Interviewer: The starting design is an antibody Fv against a bacterial DUF2007 domain-containing protein.

Target: MKKIIAYVNTLRVHWLVEEMGKIGINEIMVTEYFSPNSQISRFVFLCNDDAIEKAREIIHRIGTTGSLADHFFEVYDVDPNAPDTLSLGQRISPLEE

Starting design: VH: EVKLVESGGGLGQPGGSLRLSCATSGFTFSKYEMNWARQPPGKALEWLGFIQQLVLRETTEYSASVKGRFTISRDNSQGILYLQMNTLRAEDSATYYCARLGRPGLDYWGQGTSVTVSS VL: DVLMTQTPLSLPVSLGDQASISCRFSQSLLSEDAIIYVEWYLQKSGQSPKLLIYKTSDRYSGVPDRFSGSGSGTDFTLKISRVEAEDLGVYYCFQQMLNPLTFGGGTKLEIK

This is the structural model for those sequences.
Amino acid sequence: MKKIIAYVNTLRVHWLVEEMGKIGINEIMVTEYFSPNSQISRFVFLCNDDAIEKAREIIHRIGTTGSLADHFFEVYDVDPNAPDTLSLGQRISPLEE
Amino acid sequence: EVKLVESGGGLGQPGGSLRLSCATSGFTFSKYEMNWARQPPGKALEWLGFIQQLVLRETTEYSASVKGRFTISRDNSQGILYLQMNTLRAEDSATYYCARLGRPGLDYWGQGTSVTVSS
Amino acid sequence: DVLMTQTPLSLPVSLGDQASISCRFSQSLLSEDAIIYVEWYLQKSGQSPKLLIYKTSDRYSGVPDRFSGSGSGTDFTLKISRVEAEDLGVYYCFQQMLNPLTFGGGTKLEIK
């Protein structure tokens, strides 16, 4: 189990959440960053080791910002005994059909 | 059944204000980005702005044509989207639509409400 | 801002014809392997717009397979393989790639 931090295009967040759900990632913490010319959202989620590259591909294909933020995809080991491994942002889930 | 219904259109004066409402039902309103668009008589659709879902802190974006004059807001408990139109101009005369951003795009639209700004 | 040039402005057809509508953006979109969020809407006379195509080429639920979308870079196309009377109206492309979001200028599909 890894903790992933990535930055995505805010316009694509709802589509990202849908595709991430298809690979079993249903708990994503989102923080929105606002600038005069663009919006970028920070995703923080837990991911099984075997889903990391699928998650990376989804974020690259759907959530690209067209900026250097696209190179930010950081993988951290999770301490299961640490309090509050997903502490910042708001939880987002897939839209209902 | 997903349903969107605009209201509050009518006659406005240049420099005046109007507030449009979009009543929604049939879906969990707070989970959806909501958009406003308009269409002057005989003209093309124009996107006006959106307000993000609750989780994305309901931040807004606007077209250059209305930025600073119009404000989008939402009441998630009532499921109502608003467009506050200030400093009205003749070129704001149009049919105004609300639309929901669903999985495939702007999948549900209201019927529109007409705004006329007379000089 | 992204400007969209939609052509033609008017497209007269006979029923059963193939129709092709083009939308060109003023800016290059992202890398070729990114998903491109271009949508197509049909507005029939006296009605609200209806979603037809999203993600450049995906058909919305209930849209007949005679509608197809394609494109890359700055150039995007909606095709109707066999025009039927219910297809008449004004078609708009829409981009959700960059703020502010923008519609194309519209294409009126009408009988010759």

With each chain numbered sequentially, how does it sit?

Designer: Every structure and outcome here is computed, and none is measured. VH CDR-H2 lies against target strand residues Val30, Glu32, Gln90 and Ile92. CDR-H3 meets the target helix carrying His14, Trp15 and Glu18, with VH Arg103 forming salt bridges to Glu18 and Glu97. The VL loops cover target Leu11, Arg12, Trp15 and Ile62.

Interviewer: The first trial is VH P104Y, at a CDR-H3 proline with no steady target contact. Is the variant a weaker or stronger partner?

Designer: Stronger, the prediction says, so it becomes the baseline. Tyrosine only grazes target Glu97, which explains little; replacing proline may let the loop settle differently.

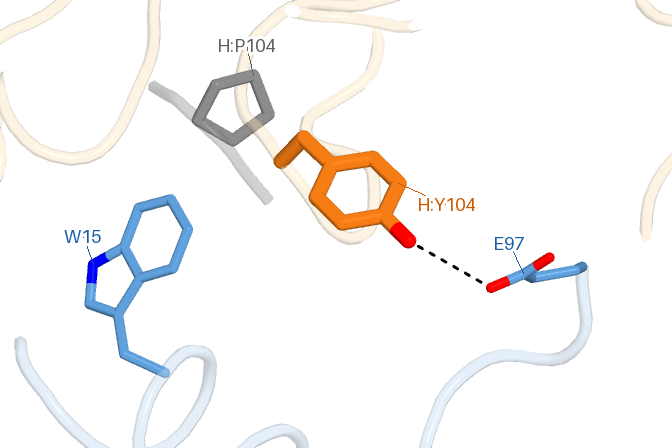
VH P104Y near target Trp15 and Glu97, with the old side chain gray, the new one orange and target residues blue. In every panel, a dashed line is a polar contact in that particular model; some don't hold up in repeat predictions, and the text doesn't count them.

Interviewer: Neighboring VH Gly105 has no steady contact either. Would I regret ordering G105I?

Designer: Probably; predicted binding gets much worse, and no reliable pose emerges. The loop may need glycine's flexibility or small size.

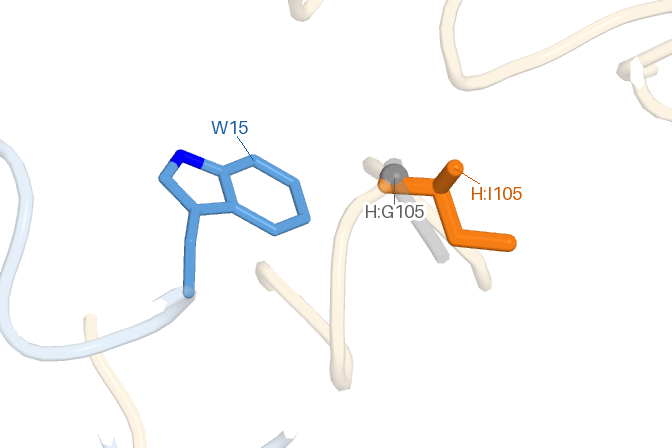
VH G105I laid onto the earlier design's pose, with target Trp15.

Interviewer: VH Y104L replaces the tyrosine grazing target Glu97. Is it likely to gain or lose affinity?

Designer: It's predicted to lose a great deal, with no convincing pose. Leucine fares far worse than the tyrosine, so merely removing proline isn't enough. The flat ring may support the loop.

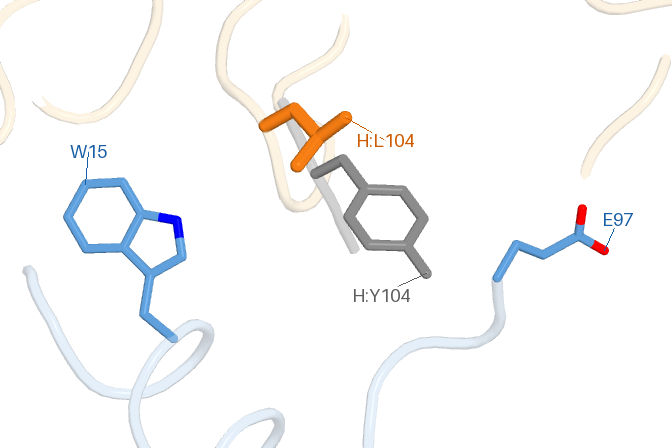
VH Y104L with target Trp15 and Glu97.

Interviewer: VH Leu101 in CDR-H3 rests against target His14. Does L101I bind worse than the baseline?

Designer: No, it's modelled as about equivalent, and leucine stays. Isoleucine also rests against His14, so either similarly sized hydrophobic side chain seems to serve.

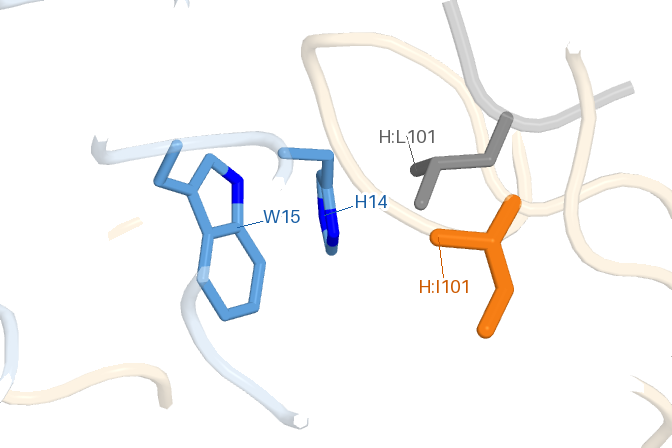
VH L101I with target His14 and Trp15.

Interviewer: VH Val55 in CDR-H2 contacts target Gln90 and Ile92. Is V55A an upgrade?

Designer: Yes, a large predicted upgrade, and it's carried forward. Alanine keeps only the Ile92 contact. A lone methyl group may let the loop sit more comfortably against the strand.

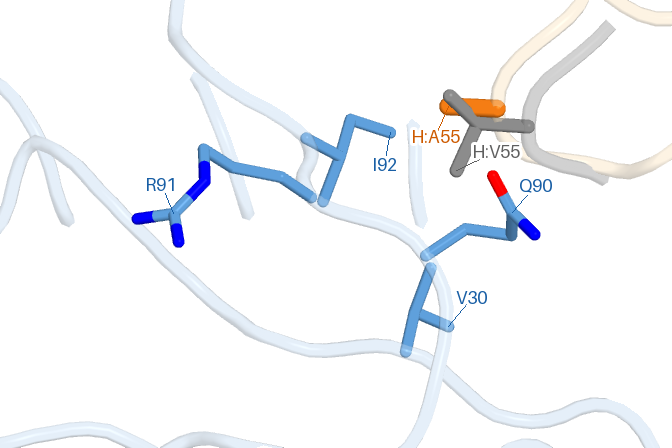
VH V55A with target Val30, Gln90, Arg91 and Ile92.

Interviewer: VH Gln52, in the same loop, just brushes target Thr10. Is binding preserved with Q52R?

Designer: No, it's sharply reduced in the model. Arginine presses on target Thr10 and Phe34, but the pose shifts: VH Gln53 leaves target Ile92, and VH Arg103 stops packing against target Glu18. The long, charged side chain probably doesn't fit the existing arrangement.

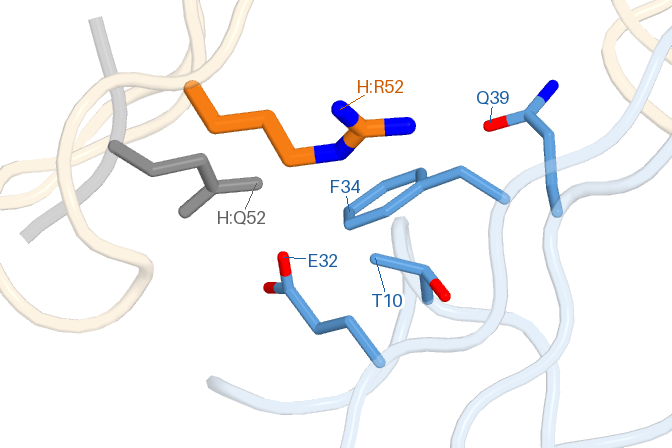
VH Q52R with target Thr10, Glu32, Phe34 and Gln39.

Interviewer: VL Tyr37 in CDR-L1 lies against target Trp15 and Ile62. Does Y37F make a weaker or stronger partner?

Designer: Stronger, by prediction, and it joins the baseline. The ring keeps both contacts, and this greasy patch may suit it better without a hydroxyl. Elsewhere, VL Tyr54 gains target Trp15, VH Arg57 gains target Glu32, and VL Ile35 makes a backbone hydrogen bond to target Arg12, while a few other contacts with Trp15 and Ile62 drop away.

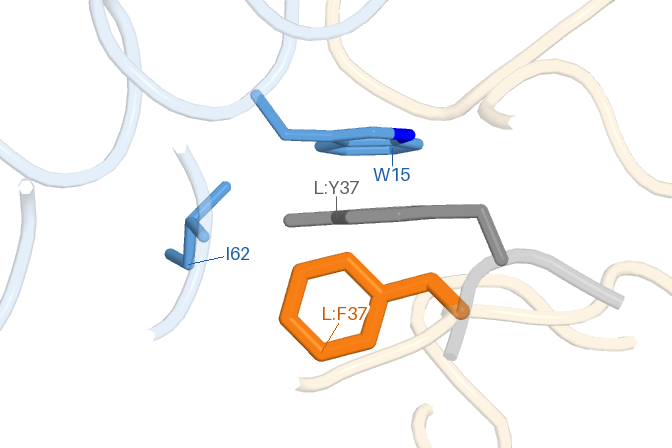
VL Y37F with target Trp15 and Ile62.

Interviewer: VL Asn99 in CDR-L3 now only skims target Leu11. Is N99L an order I'd regret?

Designer: Probably; computed binding gets worse. Leucine does nestle against Leu11, but VL Tyr54 and Lys55 lose target Trp15, and the VL Ile35 hydrogen bond goes. Local packing may come at the expense of the wider fit.

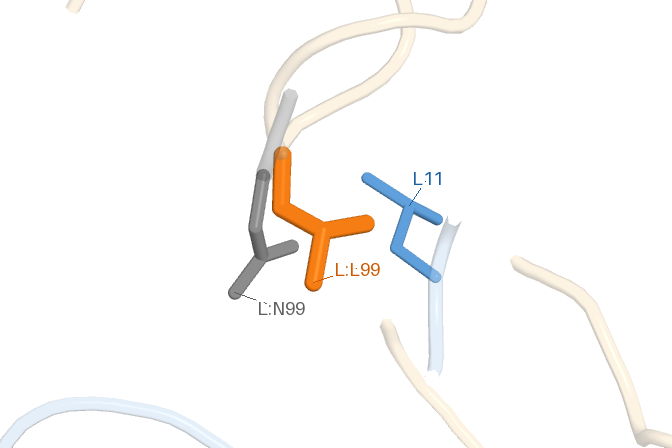
VL N99L with target Leu11.

Interviewer: VH Gly102 in CDR-H3 makes a backbone hydrogen bond to target His14. Should G102Y gain or lose affinity?

Designer: It's expected to lose heavily, and no trustworthy pose remains. With the backbone so near the target, there may be no room for a ring.

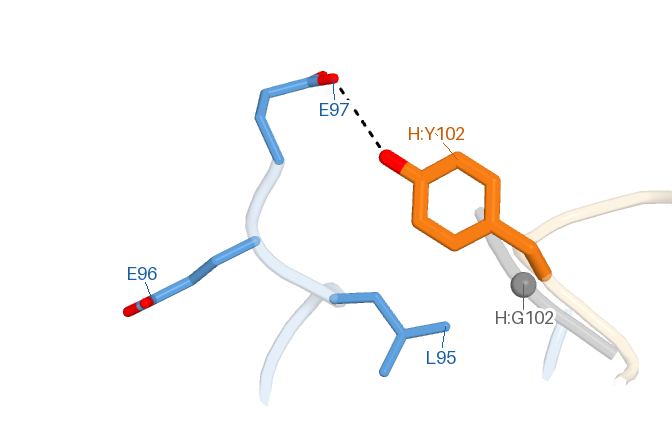
VH G102Y with target Leu95, Glu96 and Glu97.

Interviewer: VH Ala55 touches target Ile92. Is A55V, now alongside VL Phe37, worse than the baseline?

Designer: Yes, far worse in predicted binding. Valine regains target Gln90, while VH Gln53 loses target Ile92 and VL Tyr54 loses target Trp15. The preference for alanine holds in both backgrounds, suggesting limited space.

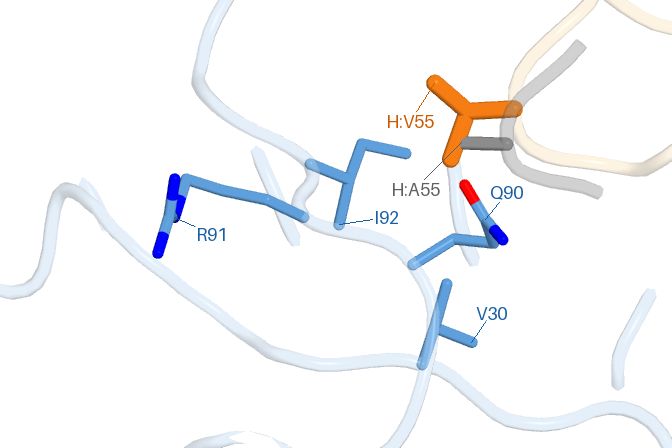
VH A55V with target Val30, Gln90, Arg91 and Ile92.

Interviewer: VL Tyr54, a framework residue, leans on target Trp15. Is Y54V an upgrade?

Designer: No, it's a predicted downgrade. Valine makes no steady contact, presumably being too short. VH Tyr104 picks up target Trp15 and Glu18, but VH Leu56 and Arg57 lose target Glu32.

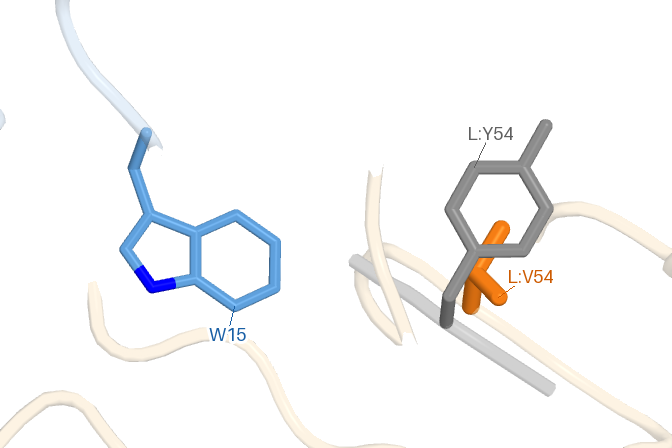
VL Y54V with target Trp15.

Interviewer: VH Phe50 in CDR-H2 sits against target Leu11. Does F50Y preserve binding?

Designer: No, modelled binding is reduced. Tyrosine hardly reaches Leu11, and contacts shift elsewhere, including the loss of VL Tyr54 on target Trp15. A hydroxyl seems unwelcome beside this hydrophobic residue.

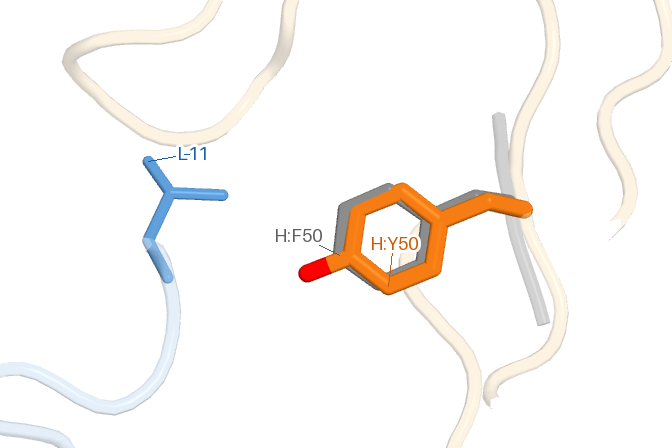
VH F50Y with target Leu11.

Interviewer: VL Gln96 in CDR-L3 lightly touches target Leu11 and Trp15. Weaker or stronger with Q96D?

Designer: Apparently neither, going by the prediction, so glutamine stays. Aspartate packs against Trp15 and hydrogen-bonds to it, while the VL Ile35 bond to target Arg12 disappears. The gain and loss may cancel.

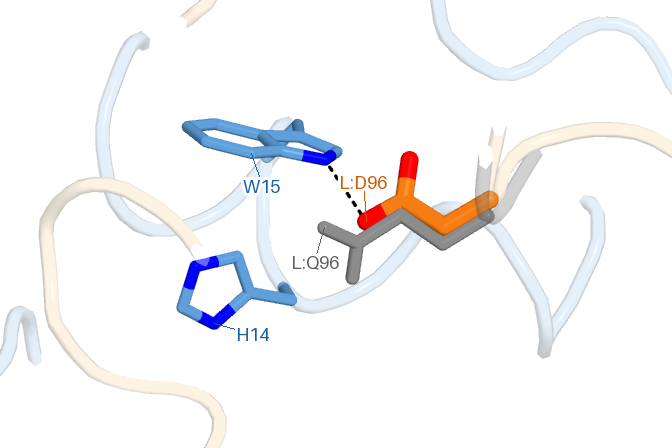
VL Q96D with target His14 and Trp15.

Interviewer: Back to VH Ala55, against target Ile92. Would I regret A55L?

Designer: Probably; predicted binding falls steeply. Leucine still touches Ile92, but neighboring VH Leu56 and Arg57 lose target Glu32. Both larger side chains trail alanine badly, which points to crowding.

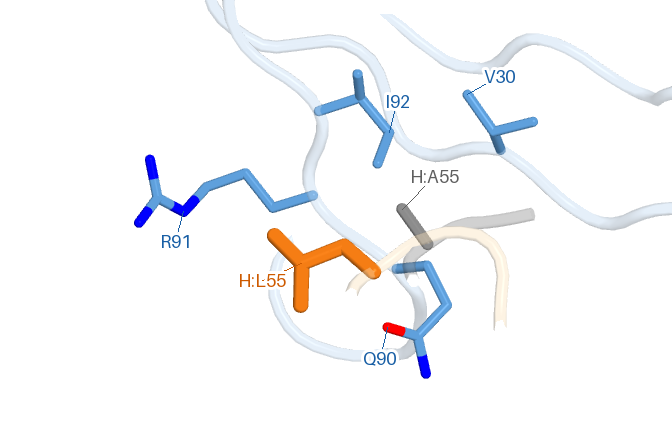
VH A55L with target Val30, Gln90, Arg91 and Ile92.

Interviewer: VL Leu101 in CDR-L3 makes only glancing contact with target Leu11. Is L101F likely to gain or lose affinity?

Designer: Likely to lose it, in the model. Phenylalanine meets Leu11 more fully, but VH Leu56 and Arg57 leave target Glu32, and VH Thr59 leaves target Phe34. The added bulk may lever CDR-H2 away.

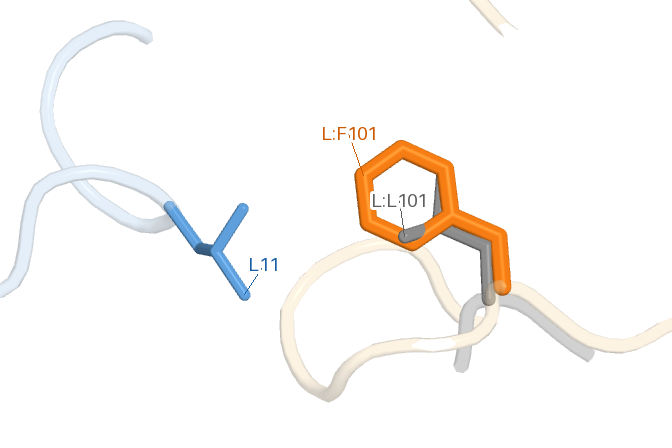
VL L101F with target Leu11.

Interviewer: VL Leu98, also in CDR-L3, brushes target Leu11 and Arg12. Is L98D worse than the baseline?

Designer: Yes, it's predicted to bind worse. Aspartate still only brushes both and forms no salt bridge with Arg12, so its charge may go uncompensated. VL Tyr54 and Lys55 also lose target Trp15.

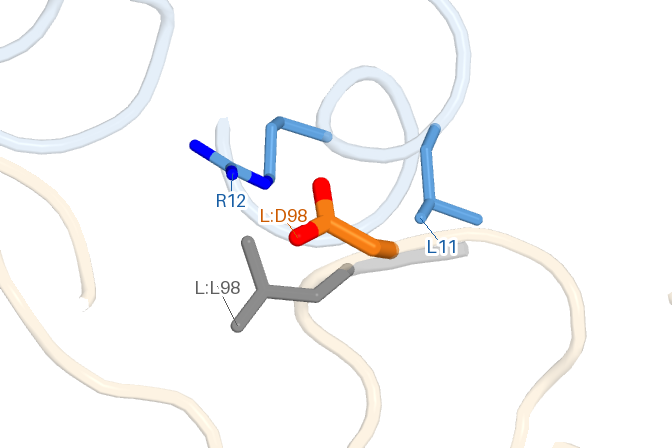
VL L98D with target Leu11 and Arg12.

Interviewer: Which design comes out best overall?

Designer: The one with VH V55A+P104Y and VL Y37F. It has a confidently modelled interface and is predicted to bind far better than the start.

Final design: VH: EVKLVESGGGLGQPGGSLRLSCATSGFTFSKYEMNWARQPPGKALEWLGFIQQLALRETTEYSASVKGRFTISRDNSQGILYLQMNTLRAEDSATYYCARLGRYGLDYWGQGTSVTVSS VL: DVLMTQTPLSLPVSLGDQASISCRFSQSLLSEDAIIFVEWYLQKSGQSPKLLIYKTSDRYSGVPDRFSGSGSGTDFTLKISRVEAEDLGVYYCFQQMLNPLTFGGGTKLEIK

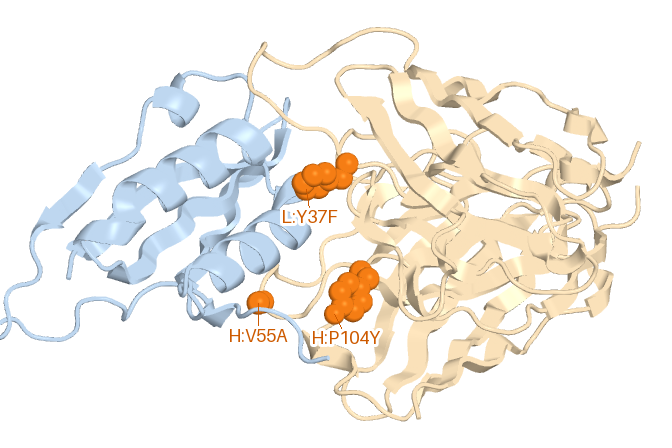
The whole final complex, with the target pale blue, the binder pale orange and side chains that differ from the start as orange spheres.

Interviewer: So what does this target want from a binder?

Designer: The predictions favor aromatic packing around target Trp15, from VL Phe37 and Tyr54, and a ring without a hydroxyl against target Leu11, from VH Phe50. On the strands, they favor a small alanine at VH 55 beside target Ile92, with VH Leu56 and Arg57 against target Glu32.

In CDR-H3, they favor leucine or isoleucine at VH 101 against target His14, glycines at 102 and 105, and tyrosine at 104. VH Arg103 supplies a salt bridge to target Glu18, as VL Lys55 does to target Glu19, and VL Ile35 and Met97 make backbone hydrogen bonds to target Arg12, though no trial edits these residues.

The predictions argue against bulk at VH 55 or those glycines, arginine at VH 52, aspartate at VL 98, and extra hydrophobic packing on target Leu11 from VL 99 or 101. Here, a closer contact at one residue often comes with a poorer predicted fit overall.